The target is the bacterial propanediol utilization microcompartment protein PduU: MTTQHTTERMIQEYVPGKQVTLAHVIANPGKDLFKKLGLPDTISAIGILTITPSEASIIACDIATKSGAVKIGFLDRFTGAVVLTGDVSAIEYALSQVTRTLGEMMRFTACPITRT

The starting design is a 93-residue minibinder: SAAAVERRPMTPEERRLMIRAMLALLFGDRARMRRAMDALIEDARDDPELAAFRRESRRSFERSLDEGQPEAPDEGRDEGMEEFVEIIDRRAQ

This is the structural model for those sequences.
């Protein structure tokens, strides 16, 4: 599917049920903040996803953990909310693999990965 | 279904608030989770279906915290969380 700009917004508004509604990376907040929060030194990023239908969050977790060294920090099956931890490159790759696989293999409407 | 309620991309403000809620869930911080979700619910005050979905989401997040029943956070963790949220907010501006 190559009609990106207008079609993506209309698809999200008219195609219920199969979307990645949020994909976000929090990278390198600095000053050992993850350590202060009780996470291992190897954690430098957090990945955040919300996915509908919510059952797909389990599939997204499977894709993410098989893509590399990321851990599931939180999963809520009702909301499809997923929080992943790992280093920056692992988290970025995991989110790209989730959005790509759901989009290409399962025909989800994906959203851009945003970063802070 | 509840899944169909979120049919549009989140605005930057909605994204920031949801990120705060989900960070709070990662660290077991019920008070910050509730503040973020309450703000999302208020932001949806003119969209009753979205507001209702966000209220159900808050209830589900609370159940998830109850099932995980985290130990009380120490004071060092609370200070780290405040700093983390401030950094994220500055970067989002």

The site is a largely hydrophobic face built from target strands carrying L22, I26, I46, I48, F74, A81 and V83. Binder helix 1 lies across it. Helix 3 meets the edge around target D76 and F78, while helix 4 reaches the target helix bearing L33, K36 and L37.

All structures and binding changes here come from a computational model, and none is measured. Each round makes one or more swaps in the parent, the best binder so far.

Round 1. Does L25F + I88Y + A92L affect how the binder binds the target?

Result: It seems to, as predicted binding weakens greatly. In the parent, L25 on helix 1 rests against target F74. On helix 4, I88 meets target I26 and A92 grazes target T116. The variant cannot be placed with confidence. Every swap adds bulk, so crowding is plausible, but none can be singled out.

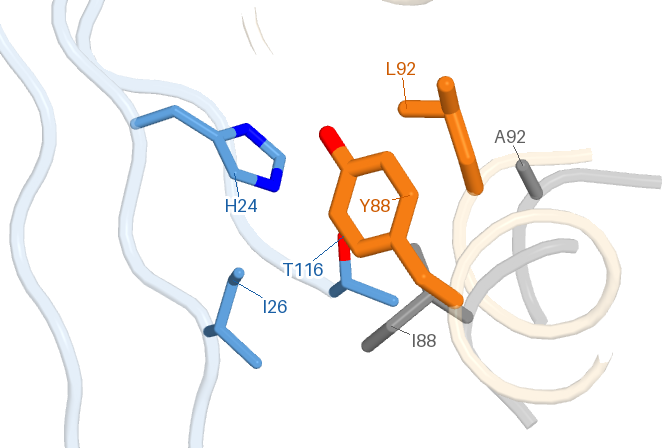
I88Y + A92L near target H24, I26 and T116, with old side chains gray, new ones orange and target residues blue. The close-ups each come from a single predicted structure, whose polar contacts are dashed; the discussion ignores those that don't recur across predictions.

Round 2. How does L26M affect the favourability of binding?

Result: It goes down sharply in the model. Binder L26, on helix 1, nestles among target I46, G73, V83 and T85. Methionine keeps the others but loses I46, and the binder shifts. Both side chains are hydrophobic, so leucine's branched shape probably fills this spot better than a flexible, unbranched chain.

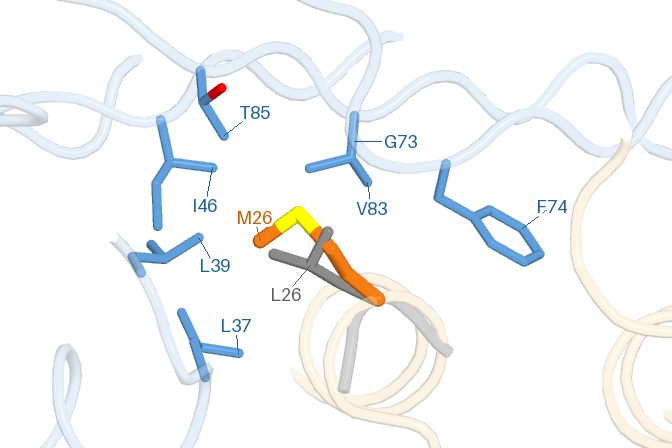
L26M among target L37, L39, I46, G73, F74, V83 and T85.

Round 3. How does F84W alter the interaction with the target?

Result: The predicted interaction is diminished. F84, on binder helix 4, occupies a hydrophobic pocket lined by target I26, P29, F34, L37 and I46. Tryptophan finds no lasting contact. Binder I88 also leaves target I26, and binder R91 loses its hydrogen bond to the target's N28 backbone. The double ring may be too large for the pocket.

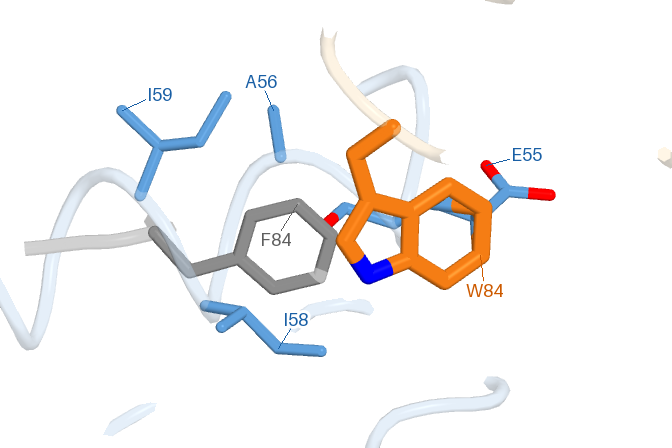
F84W near target E55, A56, I58 and I59, with the parent laid onto the variant's pose.

Round 4. Is L23Y affinity-enhancing, affinity-reducing or neutral?

Result: It is predicted to be strongly affinity-reducing. L23, on binder helix 1, lies against target I26 and I46, and with tyrosine there the model finds no reliable arrangement. A large ring tipped with a hydroxyl probably suits these aliphatic neighbours in neither size nor polarity.

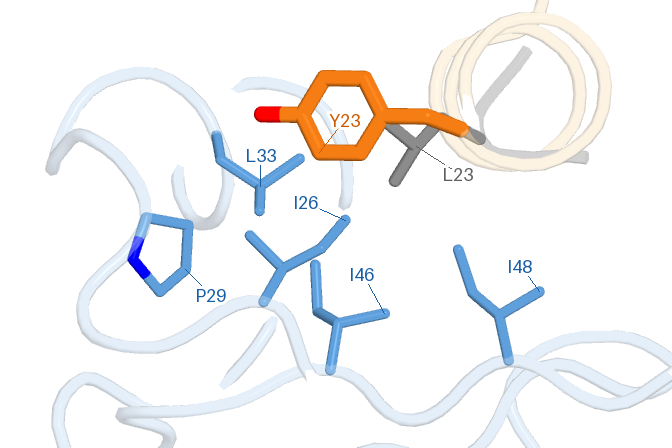
L23Y near target I26, P29, L33, I46 and I48.

Round 5. Does E6Q improve affinity for the target?

Result: Yes, predicted affinity improves. E6, in the binder's opening loop, only brushes target Q19. Glutamine settles against target T21, and the distant binder R91 gains a hydrogen bond to the backbone of target T116. Removing the charge while keeping the length may let the side chain lie more easily against the target strand. E6Q is carried forward into the new parent.

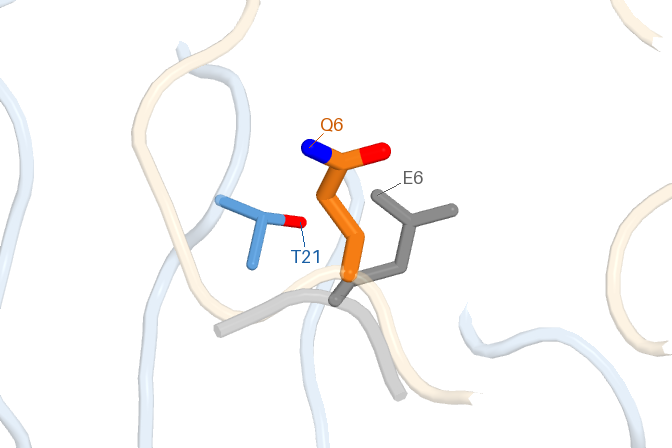
E6Q beside target T21.

Round 6. Does F61Y make a difference to binding?

Result: It seems to, with modelled binding much weaker. F61, on binder helix 3, contacts target F74, D76, T79 and A81. The variant has no trustworthy placement. Tyrosine adds only a hydroxyl, which suggests that there is no room at the ring's tip, or no partner for a buried polar group.

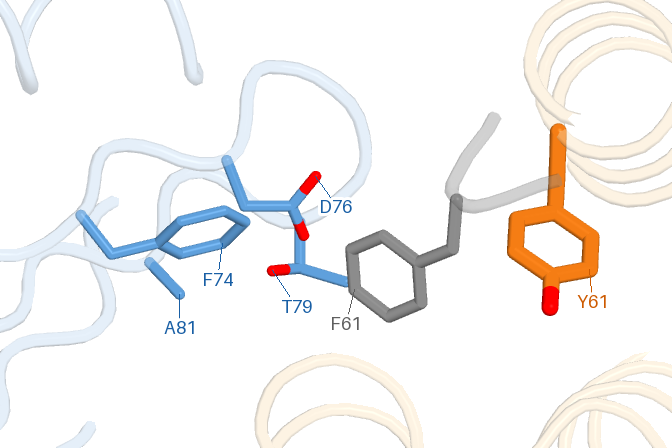
F61Y with target F74, D76, T79 and A81.

Round 7. What does I87F do to the favourability of binding?

Result: Computed favourability goes down. I87, on binder helix 4, sits at the fringe of target P29 and L33. Phenylalanine presses against target P29 and T116, but binder F84 loses P29, and binder R91 loses its hydrogen bonds to the backbone of target A27 and N28. The ring appears to gain its contacts at the expense of more useful ones.

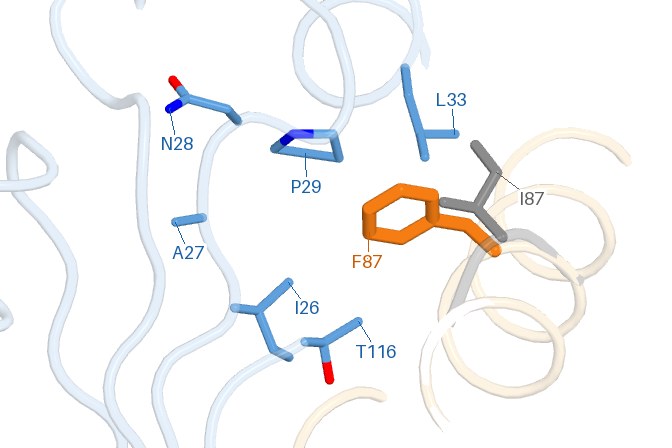
I87F near target I26, A27, N28, P29, L33 and T116.

Round 8. How does M22I change the interaction?

Result: The modelled interaction is greatly diminished. From binder helix 1, M22 reaches target I48, A81, V82 and V83, whereas isoleucine keeps only I48. Binder I19 trades target I48 for target L22, and binder F53 gains target F78, but binder L26 and F61 lose target G73 and F74, respectively. Isoleucine branches next to the backbone and may be the wrong shape to reach into this surface.

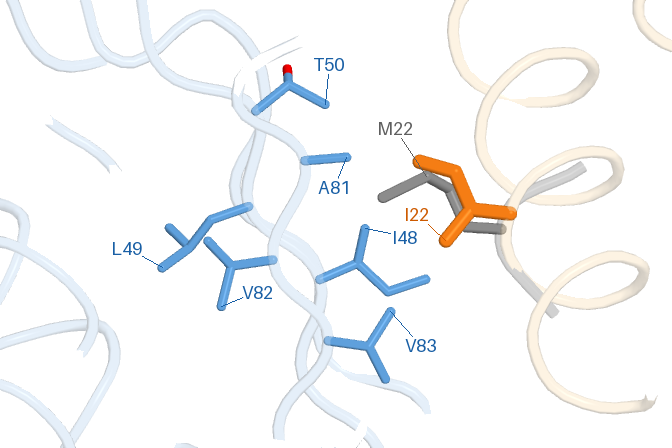
M22I with target I48, L49, T50, A81, V82 and V83.

Round 9. Does I19L + L25S + E83R enhance affinity, reduce it or leave it alone?

Result: It greatly reduces predicted affinity. On the parent's helix 1, I19 meets target H24 and I48, and L25 meets target F74. On helix 4, E83 touches target L33 and forms a salt bridge with target K36. No dependable complex emerges for the variant. Serine gives up hydrophobic surface and arginine could repel the lysine, but these effects are not separated.

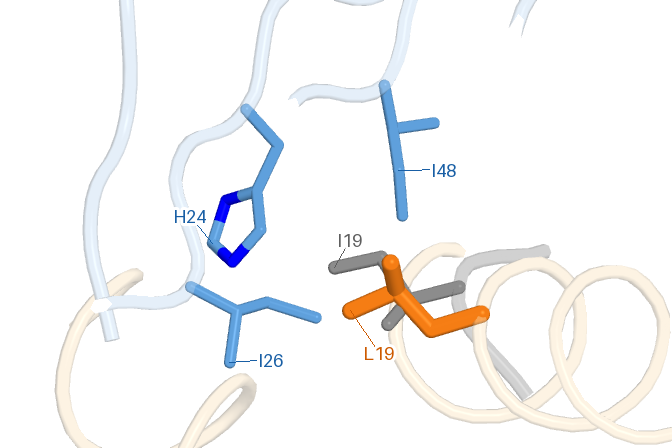
I19L near target H24, I26 and I48, with the variant laid onto the parent's pose.

Round 10. Does G80F affect binding?

Result: It seems to, as predicted binding falls steeply. G80, on binder helix 4, skims target L33 and L37, and phenylalanine makes no firmer contact. The binder moves, separating its Q6 from target T21 and breaking the salt bridge between its E83 and target K36. Having no side chain here probably lets the helix approach closely.

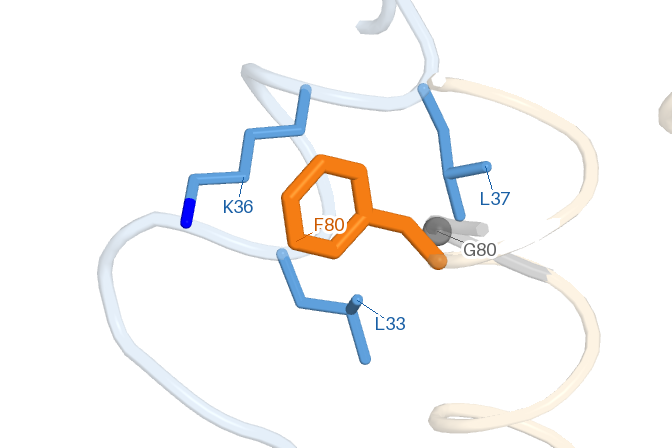
G80F beside target L33, K36 and L37.

Round 11. How is the favourability of binding affected by R7N + F27I + R77K?

Result: It is essentially unaffected in the model. In the binder's opening loop, N7 keeps arginine's contact with target Y14 and hydrogen-bonds to that residue's backbone, while its own backbone bonds to target Q19. I27 on helix 1 still meets target L37 and L39, and K77 on helix 4 meets L37 more firmly than arginine does. Binder Q6 gains a backbone hydrogen bond to target T52, and binder L26 reaches target L39. The added contacts bring no evident benefit, and the parent stays.

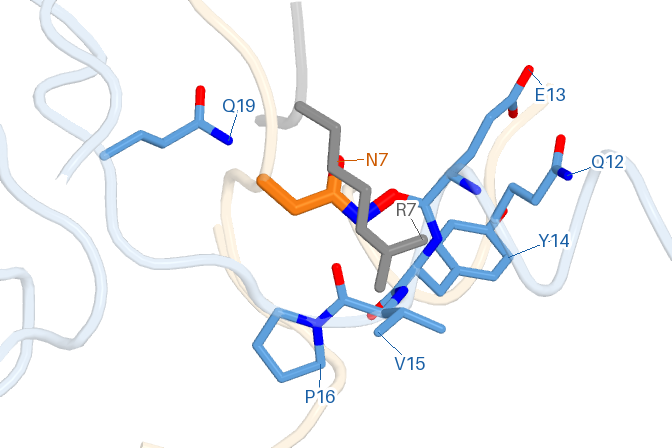
R7N near target Q12, E13, Y14, V15, P16 and Q19.

Round 12. How does F84V alter the interaction?

Result: The computed interaction is severely diminished. Binder F84 fills the pocket formed by target I26, P29, L33, F34, L37 and I46. With valine the binder repositions, and this residue lands on target E55 and I59. Valine is probably too short to hold helix 4 in the pocket.

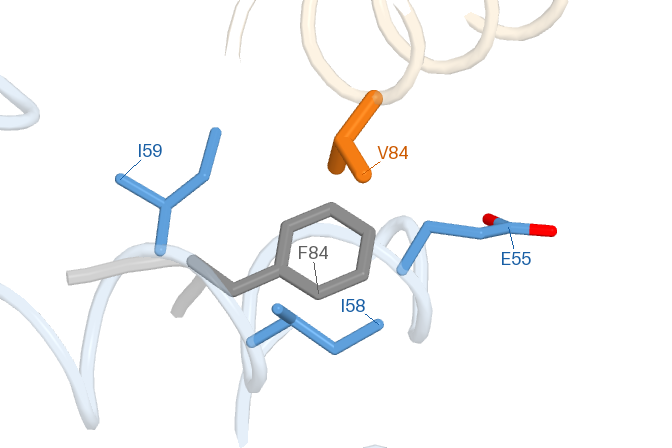
F84V near target E55, I58 and I59, with the parent laid onto the variant's pose.

Round 13. Is A2E + F27Y + F84W affinity-enhancing, affinity-reducing or neutral?

Result: It is strongly affinity-reducing in the model. Binder A2, in the opening loop, has no stable partner, while binder F27 lies against target L37 and L39 and binder F84 fills its pocket. The variant yields no convincing complex. F84W is unfavourable alone, and a hydroxyl beside the target leucines may add to the cost.

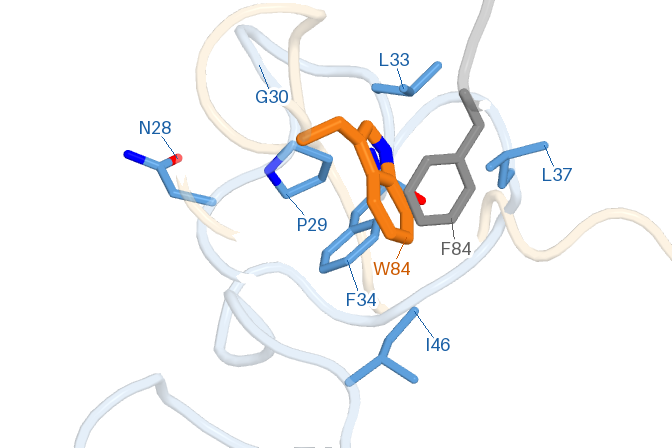
F84W near target P29, L33, F34, L37 and I46, with the variant laid onto the parent's pose.

Round 14. Does L25F + E56Q + A92S improve affinity?

Result: No, predicted affinity drops a long way. In the parent, L25 meets target F74, E56 on helix 3 lies along target F78, and A92 just reaches target T116. The variant's position is too uncertain to read contacts from. L25F also appears in round 1, which casts suspicion on a ring here, though it is not tested alone.

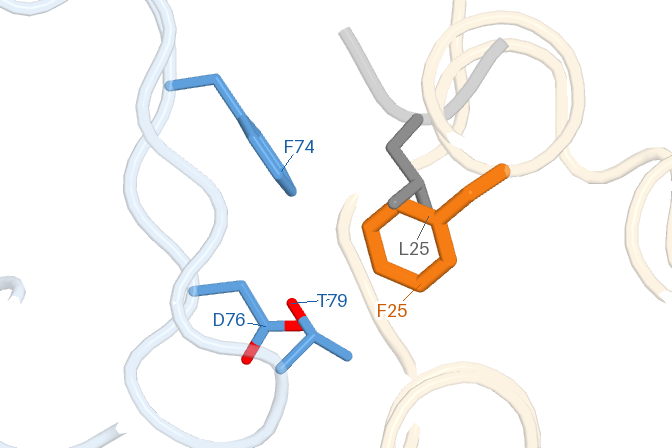
L25F near target F74, D76 and T79.

Round 15. Does S1Y + S60R + S64Y change how the binder binds?

Result: It seems to, as modelled binding weakens. Binder position 1 makes no lasting contact either way. On helix 3, S60 and S64 both hydrogen-bond to target D76. Their replacements still touch target F78 and F74, respectively, but lose those bonds. Binder F53 gains target T79, while binder M22 and F61 lose target V82 and D76. Depriving the aspartate of its partners is a likely cost.

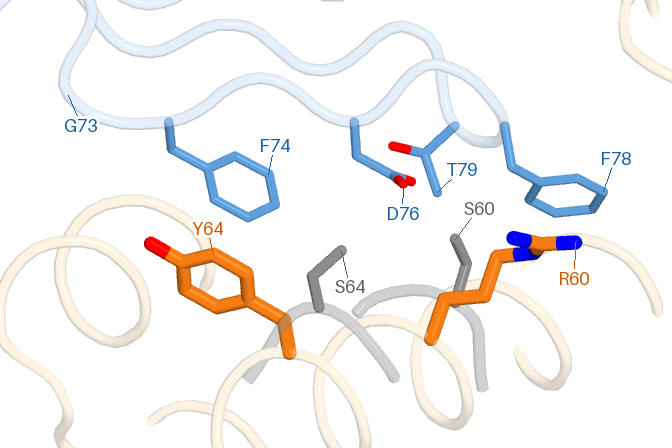
S60R + S64Y with target G73, F74, D76, F78 and T79.

Round 16. What happens to the favourability of binding with R15H + F61Y + E83D?

Result: Predicted favourability goes far down. R15, on binder helix 1, lies against target L22 and T114. Binder F61 sits by target F74 and its neighbours, and binder E83 pairs with target K36. The model cannot settle on a placement for the variant. F61Y alone has a similar effect, so the cost of shortening the other side chains is unknown.

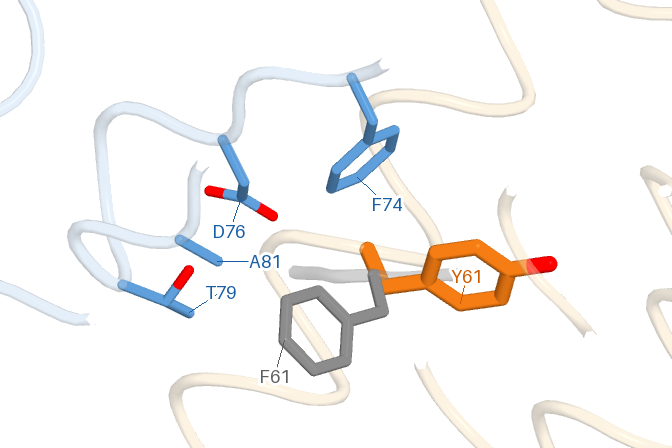
F61Y near target F74, D76, T79 and A81, with the variant laid onto the parent's pose.

Round 17. How does Q6H + M22W + F27R alter the interaction?

Result: The predicted interaction is greatly diminished. In the parent, Q6 meets target T21, M22 reaches the patch around target I48 and V83, and F27 covers target L37 and L39. No credible binding arrangement remains. Tryptophan may overfill the central patch, and arginine brings charge to a greasy surface, but the blame cannot be divided among the swaps.

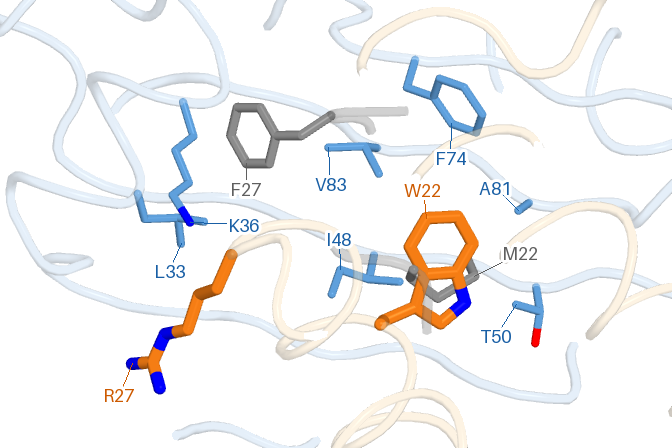
M22W + F27R near target L33, K36, I48, T50, F74, A81 and V83.

Round 18. Does M22L + L25V + S64M enhance affinity, reduce it or leave it alone?

Result: It enhances predicted affinity. On binder helix 1, leucine at position 22 keeps target A81 and exchanges target I48, V82 and V83 for F74, which the smaller binder V25 still touches. On helix 3, M64 gives up serine's hydrogen bond and lies against target F74 and D76.

Binder L26 also gains target F74, binder F53 gains target F78, and the backbone of binder Q6 bonds to target T52. Meanwhile binder S60 loses target F78, and binder F61 loses target F74 and A81. Aliphatic side chains appear to regroup favourably around the target's F74 ring, although no single swap can take the credit. All three join E6Q in the new parent.

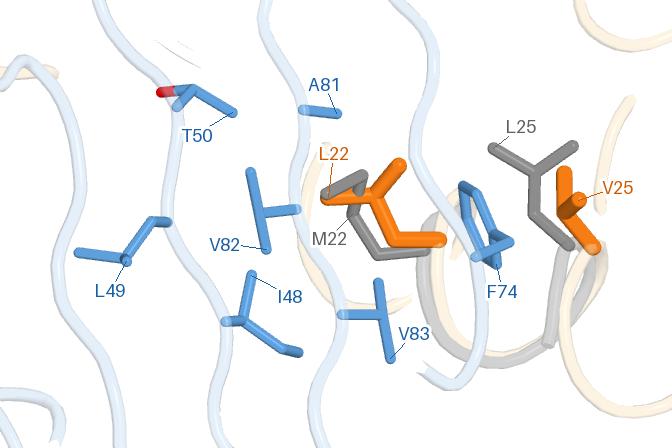
M22L + L25V near target I48, T50, F74, A81, V82 and V83.

Round 19. Does E13R + D74S + F84L improve affinity?

Result: No, predicted affinity is about steady. Binder position 13, on helix 1, has no regular partner before or after, and the binder's loop residue 74 gains only a glancing contact with target K36. Of the pocket contacts, binder L84 keeps just target L33. The opening loop also loses links from Q6 to target T21 and T52, and from R7 to target Q19. The contacts do not explain why these losses cost so little. The parent stays.

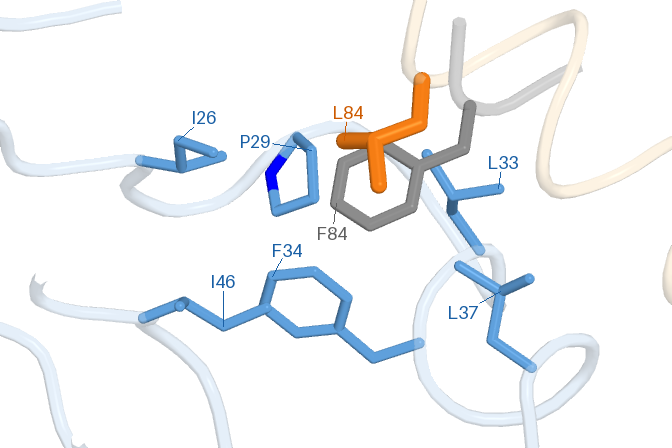
F84L with target I26, P29, L33, F34, L37 and I46.

The best design overall carries E6Q + M22L + L25V + S64M. Its interface is modelled with confidence, and it is predicted to bind far better than the start.

Its sequence is: SAAAVQRRPMTPEERRLMIRALLAVLFGDRARMRRAMDALIEDARDDPELAAFRRESRRSFERMLDEGQPEAPDEGRDEGMEEFVEIIDRRAQ

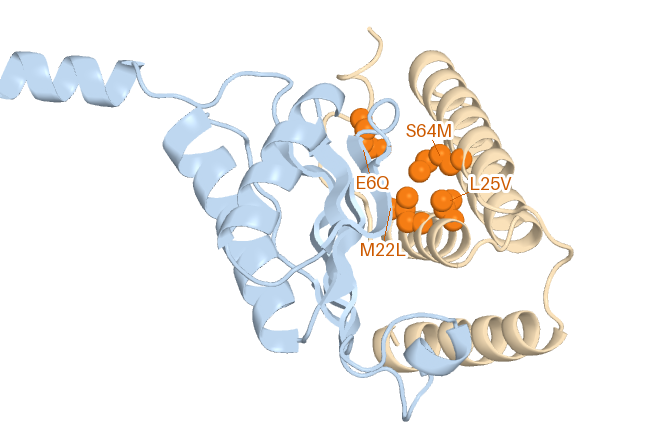
The whole final complex, with the target pale blue, the binder pale orange and the side chains of E6Q + M22L + L25V + S64M as orange spheres.

Against PduU, the predictions favour a central helix with closely fitted aliphatic side chains. Binder I19, L23 and L26 cover the strands around target I46 and I48, while binder L22, V25, L26 and M64 gather around target F74. Shape matters as well as hydrophobicity, since even M22I and L26M are costly. Binder position 27 appears to want a hydrophobic partner for target L37 and L39, either phenylalanine or, in the combination tried, isoleucine.

On the flanking helices, the model favours phenylalanine at binder positions 61 and 84 and glycine at 80. Leucine at 84 is tolerated alongside other swaps, whereas valine and tryptophan are each unfavourable. Polar residues suit the rim: a neutral Q6 beside target T21, S60 bonding to target D76, E83 pairing with target K36, and R91 bonding to the target backbone at A27, N28 and T116.

The predictions argue against tyrosine at binder positions 23 and 61, and against phenylalanine at 80 and 87. Less directly, they also disfavour rings at 22 and 25 and a charge at 27. On this surface, regrouping medium-sized side chains fares better in the model than adding aromatic bulk.